# Mutating a minibinder against a bacterial tautomerase

The target was a bacterial tautomerase: MPLVHIHITREGATAEQKAELIRGATDLLVRVLDKNPATTFVLIDEIETDNWGVAGRTVTSRRIEEATRSPQSSHLESGQA

The starting minibinder was: GYLEIRYEDMYLRIDLDFEDDYYDFYSEDEDEDKDGYARAKAYKKGNIVYIYVYIKTKNGKEQDIFIEISLD

Modelled complex:
Amino acid sequence: MPLVHIHITREGATAEQKAELIRGATDLLVRVLDKNPATTFVLIDEIETDNWGVAGRTVTSRRIEEATRSPQSSHLESGQA
Amino acid sequence: GYLEIRYEDMYLRIDLDFEDDYYDFYSEDEDEDKDGYARAKAYKKGNIVYIYVYIKTKNGKEQDIFIEISLD
Repeated sequence: MPLVHIHITREGATAEQKAELIRGATDLLVRVLDKNPATTFVLIDEIETDNWGVAGRTVTSRRIEEATRSPQSSHLESGQA
Repeated sequence: GYLEIRYEDMYLRIDLDFEDDYYDFYSEDEDEDKDGYARAKAYKKGNIVYIYVYIKTKNGKEQDIFIEISLD
């Protein structure tokens, strides 16, 4: 019985968006691993941005940095291992 | 395989290969009106898959997502 635990930052996700996340996670396991959706469980936790850290910094801090550095086009992202 | 995520007006496809212990990918929507961009990394260790996704819409809304999949 697969379990999918989804953590999202609290950014105002709607119930419809959460339902889409649950459907998408369930569909992934059907397509890739032939799992039975009737026994696939999905949980969503919303986490305040002050409580989520990346590379030693809070998401709150990252949001502020991005807002102050982004008068140009936002193409600063790249894939990384 | 792949994971599809729809967020606001964004569509994001994350290619996954469950045979590797490690994989990384980058997905950026083409600028086809109202699209933003997204980045994802996925990692498999044993029977657990970890997926991190960052999304920024063209409206500037941001979303971080972390997914843990136990395949048992």

All structures and binding effects were predicted from computer-generated complexes, rather than measured.

## Step 1: p.Asp35Lys

The mutation p.Asp35Lys left the binder's predicted hold on the target as it was. This loop position made no lasting contact with either side chain, so the reversed charge had no obvious partner to act on. The starting design remained the baseline.

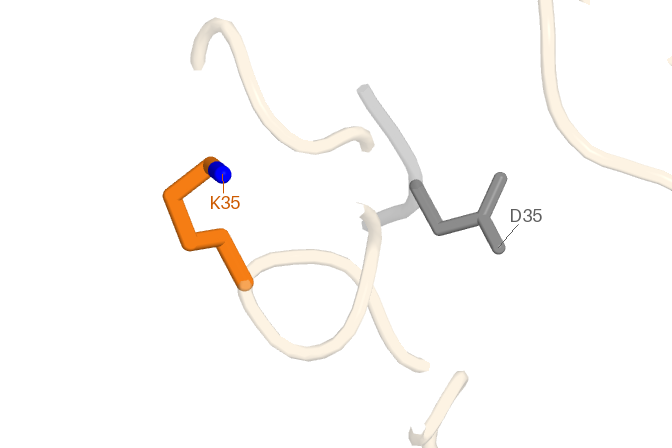
The p.Asp35Lys site, with the old binder overlaid on the new pose, the old side chain gray and the new one orange; target residues, blue in close-ups, are too distant to appear. The close-ups each come from a single predicted structure, whose polar contacts are dashed; only those that persist from model to model count as bonds in the text.

## Step 2: p.Ser70Phe

With p.Ser70Phe in place, predicted binding rose. The serine, in binder strand 6, had paired with target Leu3 through backbone hydrogen bonding. Phenylalanine kept that pairing and laid its ring against the same leucine, probably burying hydrophobic surface that a small, polar serine could not cover. Elsewhere, binder Glu68 gained a hydrogen bond to target His7, while binder Tyr7 eased away from target Gln17. This mutant became the baseline.

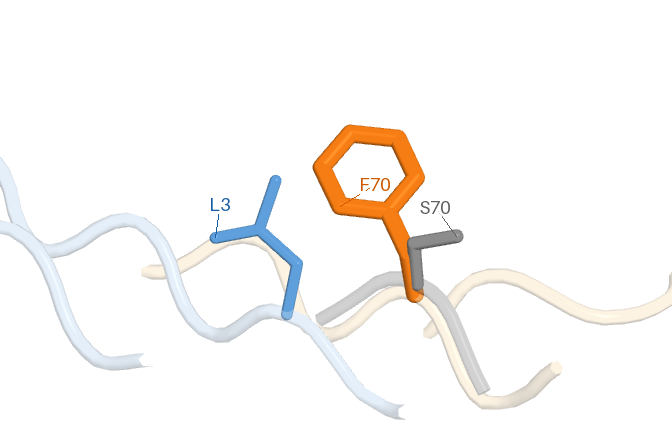
The p.Ser70Phe site beside target Leu3.

## Step 3: p.Tyr54Phe

Against the new baseline, p.Tyr54Phe kept computed affinity level. The tyrosine, in binder strand 5, only grazed target Arg63, and phenylalanine did likewise. The hydroxyl apparently added little to the interface, and the mutation was dropped.

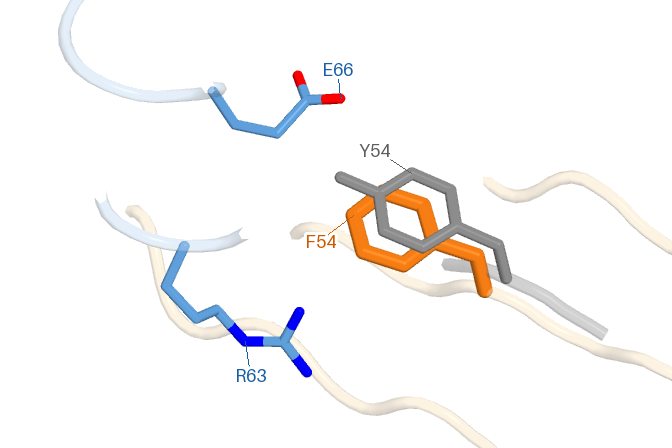
The p.Tyr54Phe site with target Arg63 and Glu66.

## Step 4: p.Ile65Trp

The p.Ile65Trp mutant was predicted to bind less avidly than the baseline. The isoleucine, in strand 6, had rested against target Ile8, and tryptophan reached both Ile8 and Leu21. However, binder Gln63 lost its hydrogen bonds to target Thr9 and its contact with target Glu11. Like charges also drew together, binder Glu62 near target Glu66 and binder Asp64 near target Glu11. The bulky indole may have disturbed the neighbouring stretch of strand at a cost greater than its extra packing could repay. Isoleucine stayed.

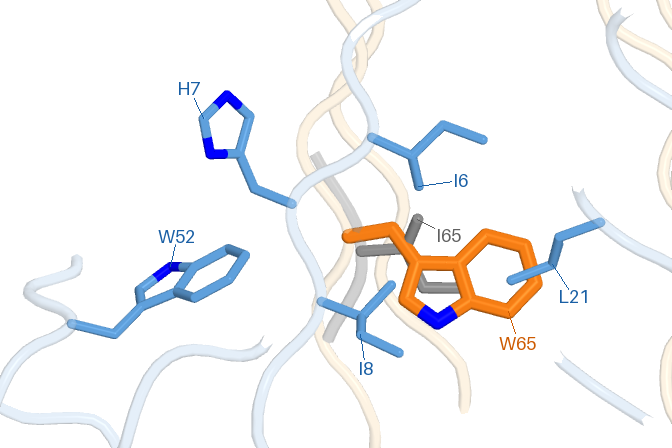
The p.Ile65Trp site among target Ile6, His7, Ile8, Leu21 and Trp52.

## Step 5: p.Phe18Leu

The binder was altered by p.Phe18Leu, and its modelled grip was unchanged. From its loop, phenylalanine had covered Leu28, Val32 and Leu33 on a target helix. Leucine no longer reached Leu28 but still met the others, suggesting that a smaller hydrophobic group sufficed for this patch. The baseline kept phenylalanine.

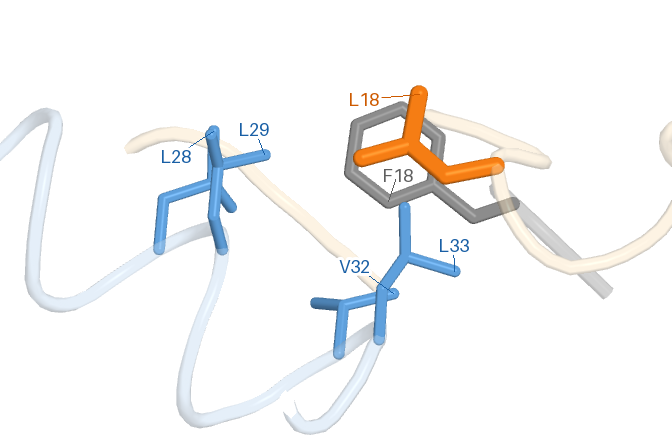
The p.Phe18Leu site with target Leu28, Leu29, Val32 and Leu33.

## Step 6: p.Glu68Tyr

Introducing p.Glu68Tyr left the predicted hold looser than the baseline's. Backbone pairing between this strand 6 position and target His5 survived, but glutamate's hydrogen bond to target His7 gave way to packing by the tyrosine. The backbone of binder Phe66 also gained a hydrogen bond to that histidine. These contacts did not clearly explain the decline, though a broad, rigid ring may have fitted poorly beside the histidines. The mutation was discarded.

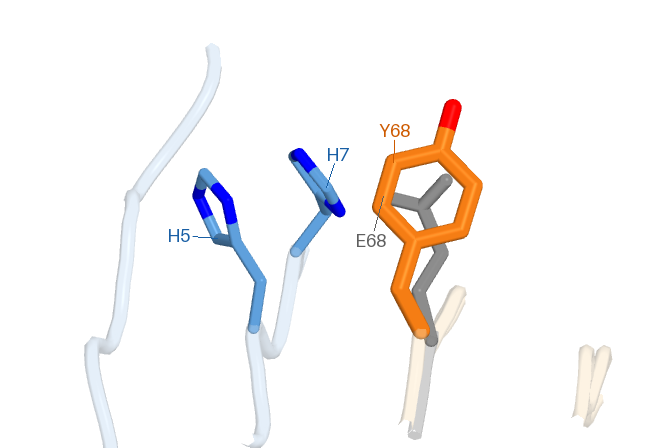
The p.Glu68Tyr site beside target His5 and His7.

## Step 7: p.Phe66Leu

With p.Phe66Leu in place, computed binding stayed level. Like phenylalanine, leucine at this strand 6 position paired with the backbone of target His7 and nestled against target His7 and Trp52, so aromaticity seemed dispensable. Binder Asp72 lost its backbone pairing with target Met1 at no evident net cost. The baseline was retained.

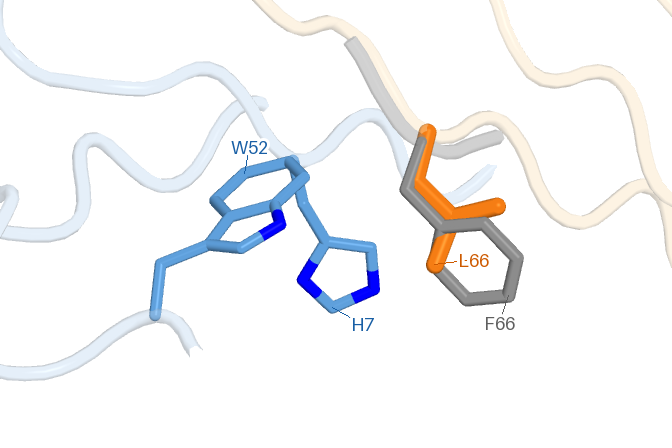
The p.Phe66Leu site with target His7 and Trp52.

## Step 8: p.Tyr7Phe

The p.Tyr7Phe mutant was expected to bind much as the baseline did. Without its hydroxyl, this strand 1 ring settled against target Gln17, which tyrosine had only brushed. Binder Leu3 moved from target Leu28 to Gly24, while target Glu11 lost contact with binder Gln63 and came near the like-charged binder Asp64. The rearrangement brought no apparent benefit, and tyrosine stayed.

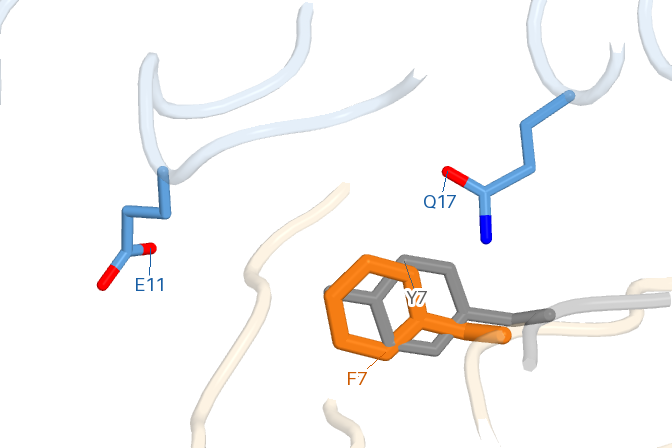
The p.Tyr7Phe site near target Glu11 and Gln17.

## Step 9: p.Asp64Glu

Relative to the baseline, p.Asp64Glu made no appreciable difference to predicted affinity. The aspartate, in strand 6, hydrogen-bonded through its backbone to target Thr9, leaned on target Trp52 and formed a salt bridge with target Arg63. The longer glutamate preserved all of this and added packing against target Thr9 and Val59, although binder Gln63 let go of target Glu11. It was not adopted.

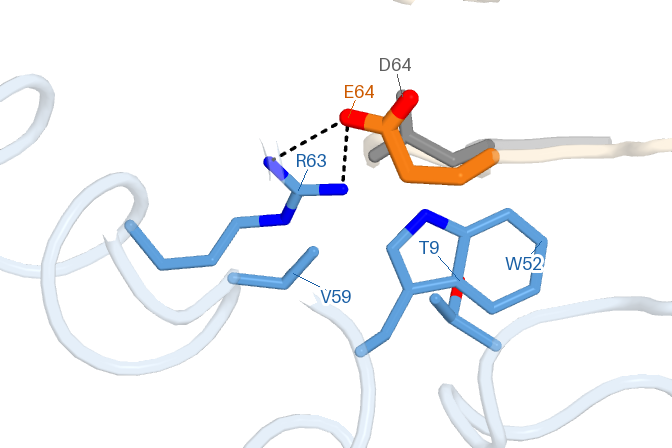
The p.Asp64Glu site among target Thr9, Trp52, Val59 and Arg63.

## Step 10: p.Glu68Thr

The binder received p.Glu68Thr, which kept its modelled grip as it was. Threonine maintained backbone pairing with target His5 but lacked the hydrogen bond to target His7, which also lost its packing with binder Phe66. Binder Ile5 meanwhile met target Leu21. Since the hydrogen bond could go without a net penalty, its loss alone probably did not explain the tyrosine result. Glutamate remained.

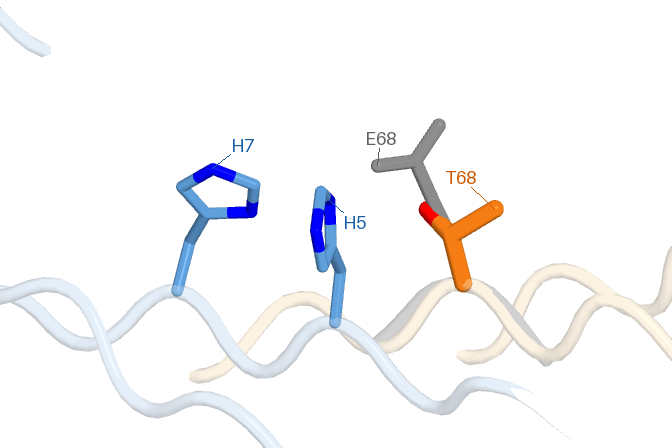
The p.Glu68Thr site with target His5 and His7.

## Step 11: p.Asp64Ile

The mutation p.Asp64Ile left the predicted hold about equal to the baseline's. Isoleucine kept the backbone hydrogen bonds to target Thr9 and lay against target Thr9, Trp52 and Val59. The salt bridge to target Arg63 disappeared, as did that between binder Lys56 and target Glu66. Added nonpolar contact may have offset the lost charge pairing. Aspartate was kept.

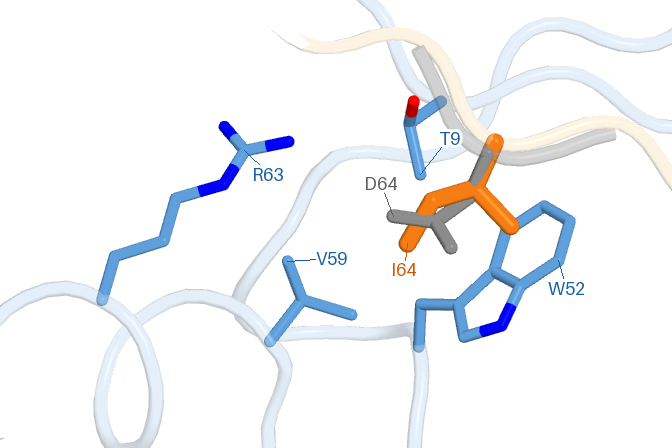
The p.Asp64Ile site with target Thr9, Trp52, Val59 and Arg63.

## Step 12: p.Glu8Thr

With p.Glu8Thr in place, predicted binding held steady. Both side chains merely skimmed target Gln17 from a binder loop, so neither length nor charge seemed to matter much there. The baseline did not change.

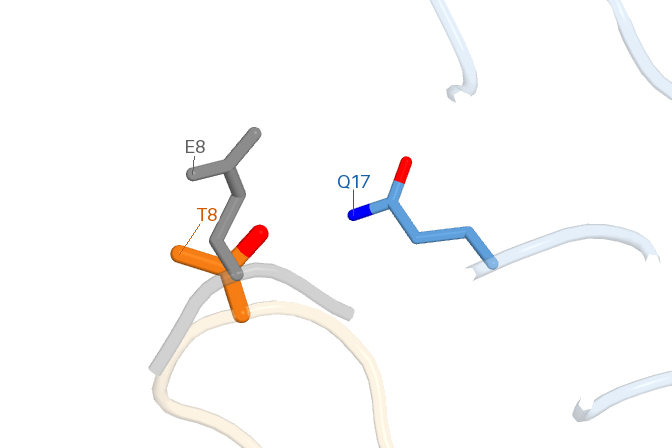
The p.Glu8Thr site near target Gln17.

## Step 13: p.Lys61Asn

The mutation p.Lys61Asn kept computed affinity at baseline. Although this position belonged to strand 6, neither lysine nor asparagine engaged the target consistently. The binder sat somewhat differently on the target, for no reason the local contacts revealed, and the mutation was set aside.

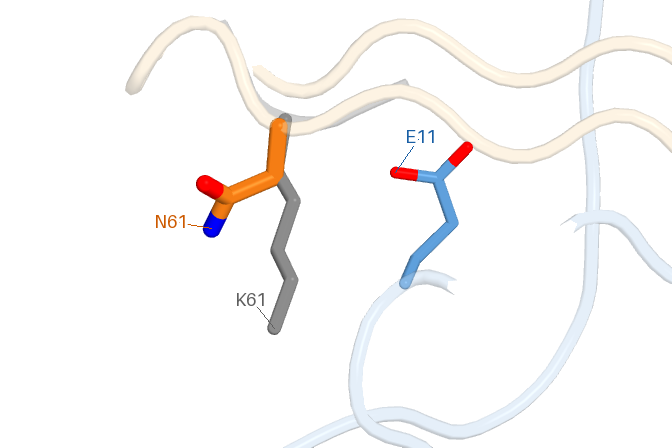
The p.Lys61Asn site with target Glu11.

## Step 14: p.Glu68Arg

The p.Glu68Arg mutant was predicted to bind about as avidly as the baseline. Like threonine, arginine kept the backbone pairing with target His5 and gave up the hydrogen bond to target His7. Binder Phe66 traded packing on that histidine for a further backbone hydrogen bond, and binder Leu3 and Ile5 reached target Gly24 and Leu21, respectively. With acidic, neutral and basic residues all tolerated, shape looked the likelier problem for tyrosine. Glutamate again stayed.

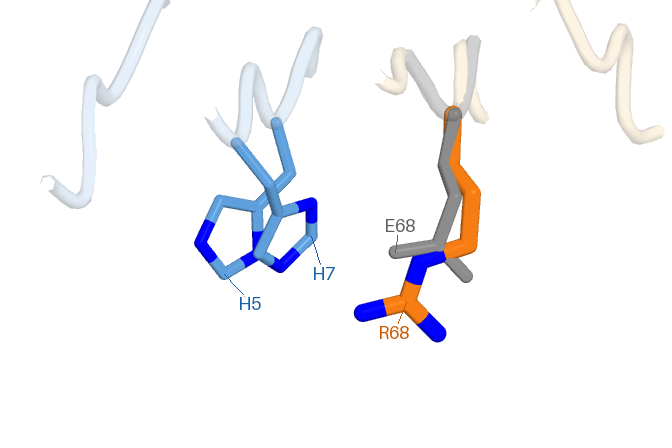
The p.Glu68Arg site beside target His5 and His7.

## Step 15: p.Ile55Leu

The binder was altered by p.Ile55Leu, with no real effect on its predicted grip. This exchange of hydrophobic isomers in strand 5 involved no persistent target contact before or after, and it was not carried forward.

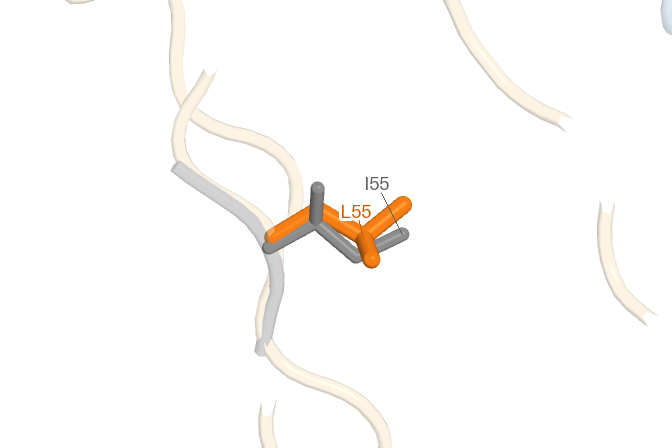
The p.Ile55Leu site, with no target residue near enough to draw.

## Step 16: p.Leu71Met

Introducing p.Leu71Met left the computed hold where it had been. In the loop after strand 6, either residue touched target Leu33 and hydrogen-bonded through its backbone to target Lys35. Binder Ile5 also picked up target Leu21. The flexible methionine appeared to be an equivalent hydrophobic partner, and leucine was retained.

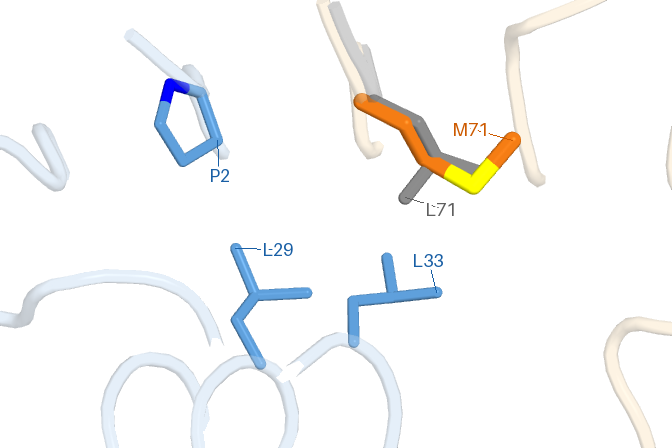
The p.Leu71Met site among target Pro2, Leu29 and Leu33.

## Step 17: p.Glu62Lys

With p.Glu62Lys in place, modelled binding stayed level. The glutamate, in strand 6, had formed a salt bridge with target Arg63. Lysine still lay against that arginine but paired with target Glu66, which lost its bridge to binder Lys56. The opposite charges on this target helix seemed to offer a partner for either sign. The baseline stood.

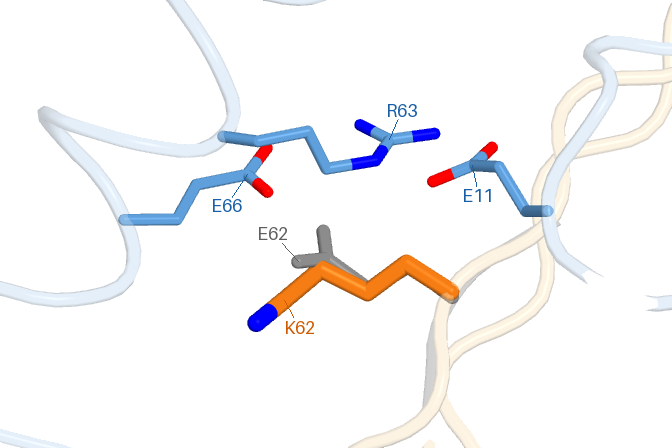
The p.Glu62Lys site with target Glu11, Arg63 and Glu66.

## Step 18: p.Lys56Arg

Compared with the baseline, p.Lys56Arg left predicted affinity about the same. The lysine, in strand 5, had packed against target Glu66 and formed a salt bridge with it, whereas arginine made only glancing contact with target Ser70 and Ser73. The bridge was probably worth little, as is common when water competes for charged groups. Lysine was kept.

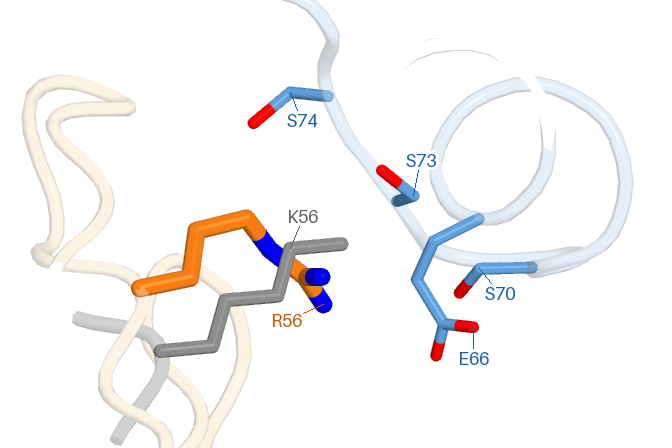
The p.Lys56Arg site with target Glu66, Ser70, Ser73 and Ser74.

## Step 19: p.Glu4Pro

The p.Glu4Pro mutant was predicted to bind far more avidly than the baseline. The glutamate, in strand 1, had found no stable partner, but proline sat against target Gly24, where the absence of a side chain lets a compact ring approach the helix closely. Its neighbours changed too: binder Leu3 moved from target Leu28 to Ala25, binder Arg6 formed a salt bridge with target Glu20, and binder Tyr7 hydrogen-bonded to the backbone of target Glu11, which lost its packing with binder Gln63.

Proline often disrupts strands, but here its restricted backbone may have shaped strand 1 to suit the helix. Removing a negative charge from the region facing target Glu20 could also have helped. The mutation was kept.

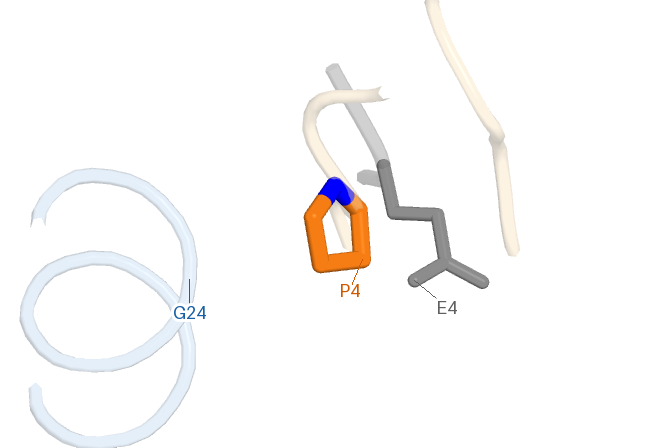
The p.Glu4Pro site beside target Gly24.

## The resulting design

The best design carried p.Glu4Pro and p.Ser70Phe and was predicted to bind far more strongly than the starting binder, through a confidently modelled interface.

Its sequence was: GYLPIRYEDMYLRIDLDFEDDYYDFYSEDEDEDKDGYARAKAYKKGNIVYIYVYIKTKNGKEQDIFIEIFLD

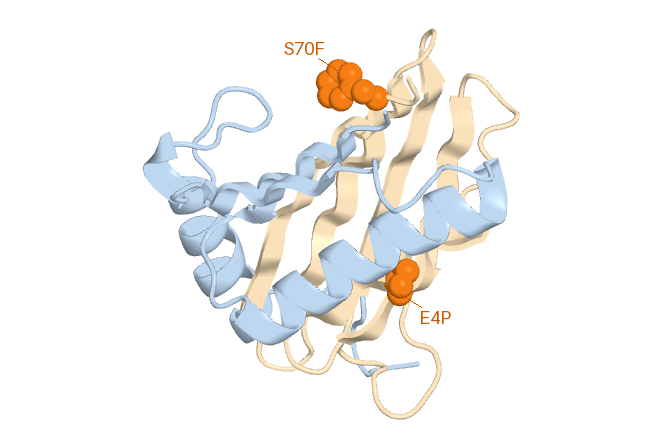
The whole final complex, with the target pale blue, the binder pale orange and the side chains changed by p.Glu4Pro and p.Ser70Phe as orange spheres.

## What this target wants from a binder

The predictions favored a binder that extended the target's sheet. Binder positions 64, 66, 68 and 70 paired their backbones with target Thr9, His7, His5 and Leu3, respectively, and each pairing survived every substitution at its position. Between them, binder Ile65, Ile67 and Ile69 supplied aliphatic packing against target Ile8, Ile6 and Val4. Position 70 did better with a hydrophobic ring than with serine. Position 66 accepted phenylalanine or leucine against target Trp52, and position 64 accepted either acid or isoleucine.

Along the target helix, the models favored proline at binder position 4 against target Gly24, accompanied by polar contacts from binder Arg6 and Tyr7. Nonpolar side chains at binder positions 16, 18 and 71 covered the patch formed by target Leu28, Val32 and Leu33, with conservative swaps tolerated at 18 and 71.

The predictions argued against tryptophan at binder position 65 and tyrosine at 68, so aromatic bulk helped only where it seemed to fit. Rearranging charges around target Arg63 and Glu66 brought no computed gain, and the better guide was to add well-fitting nonpolar contact while preserving the strand pairing.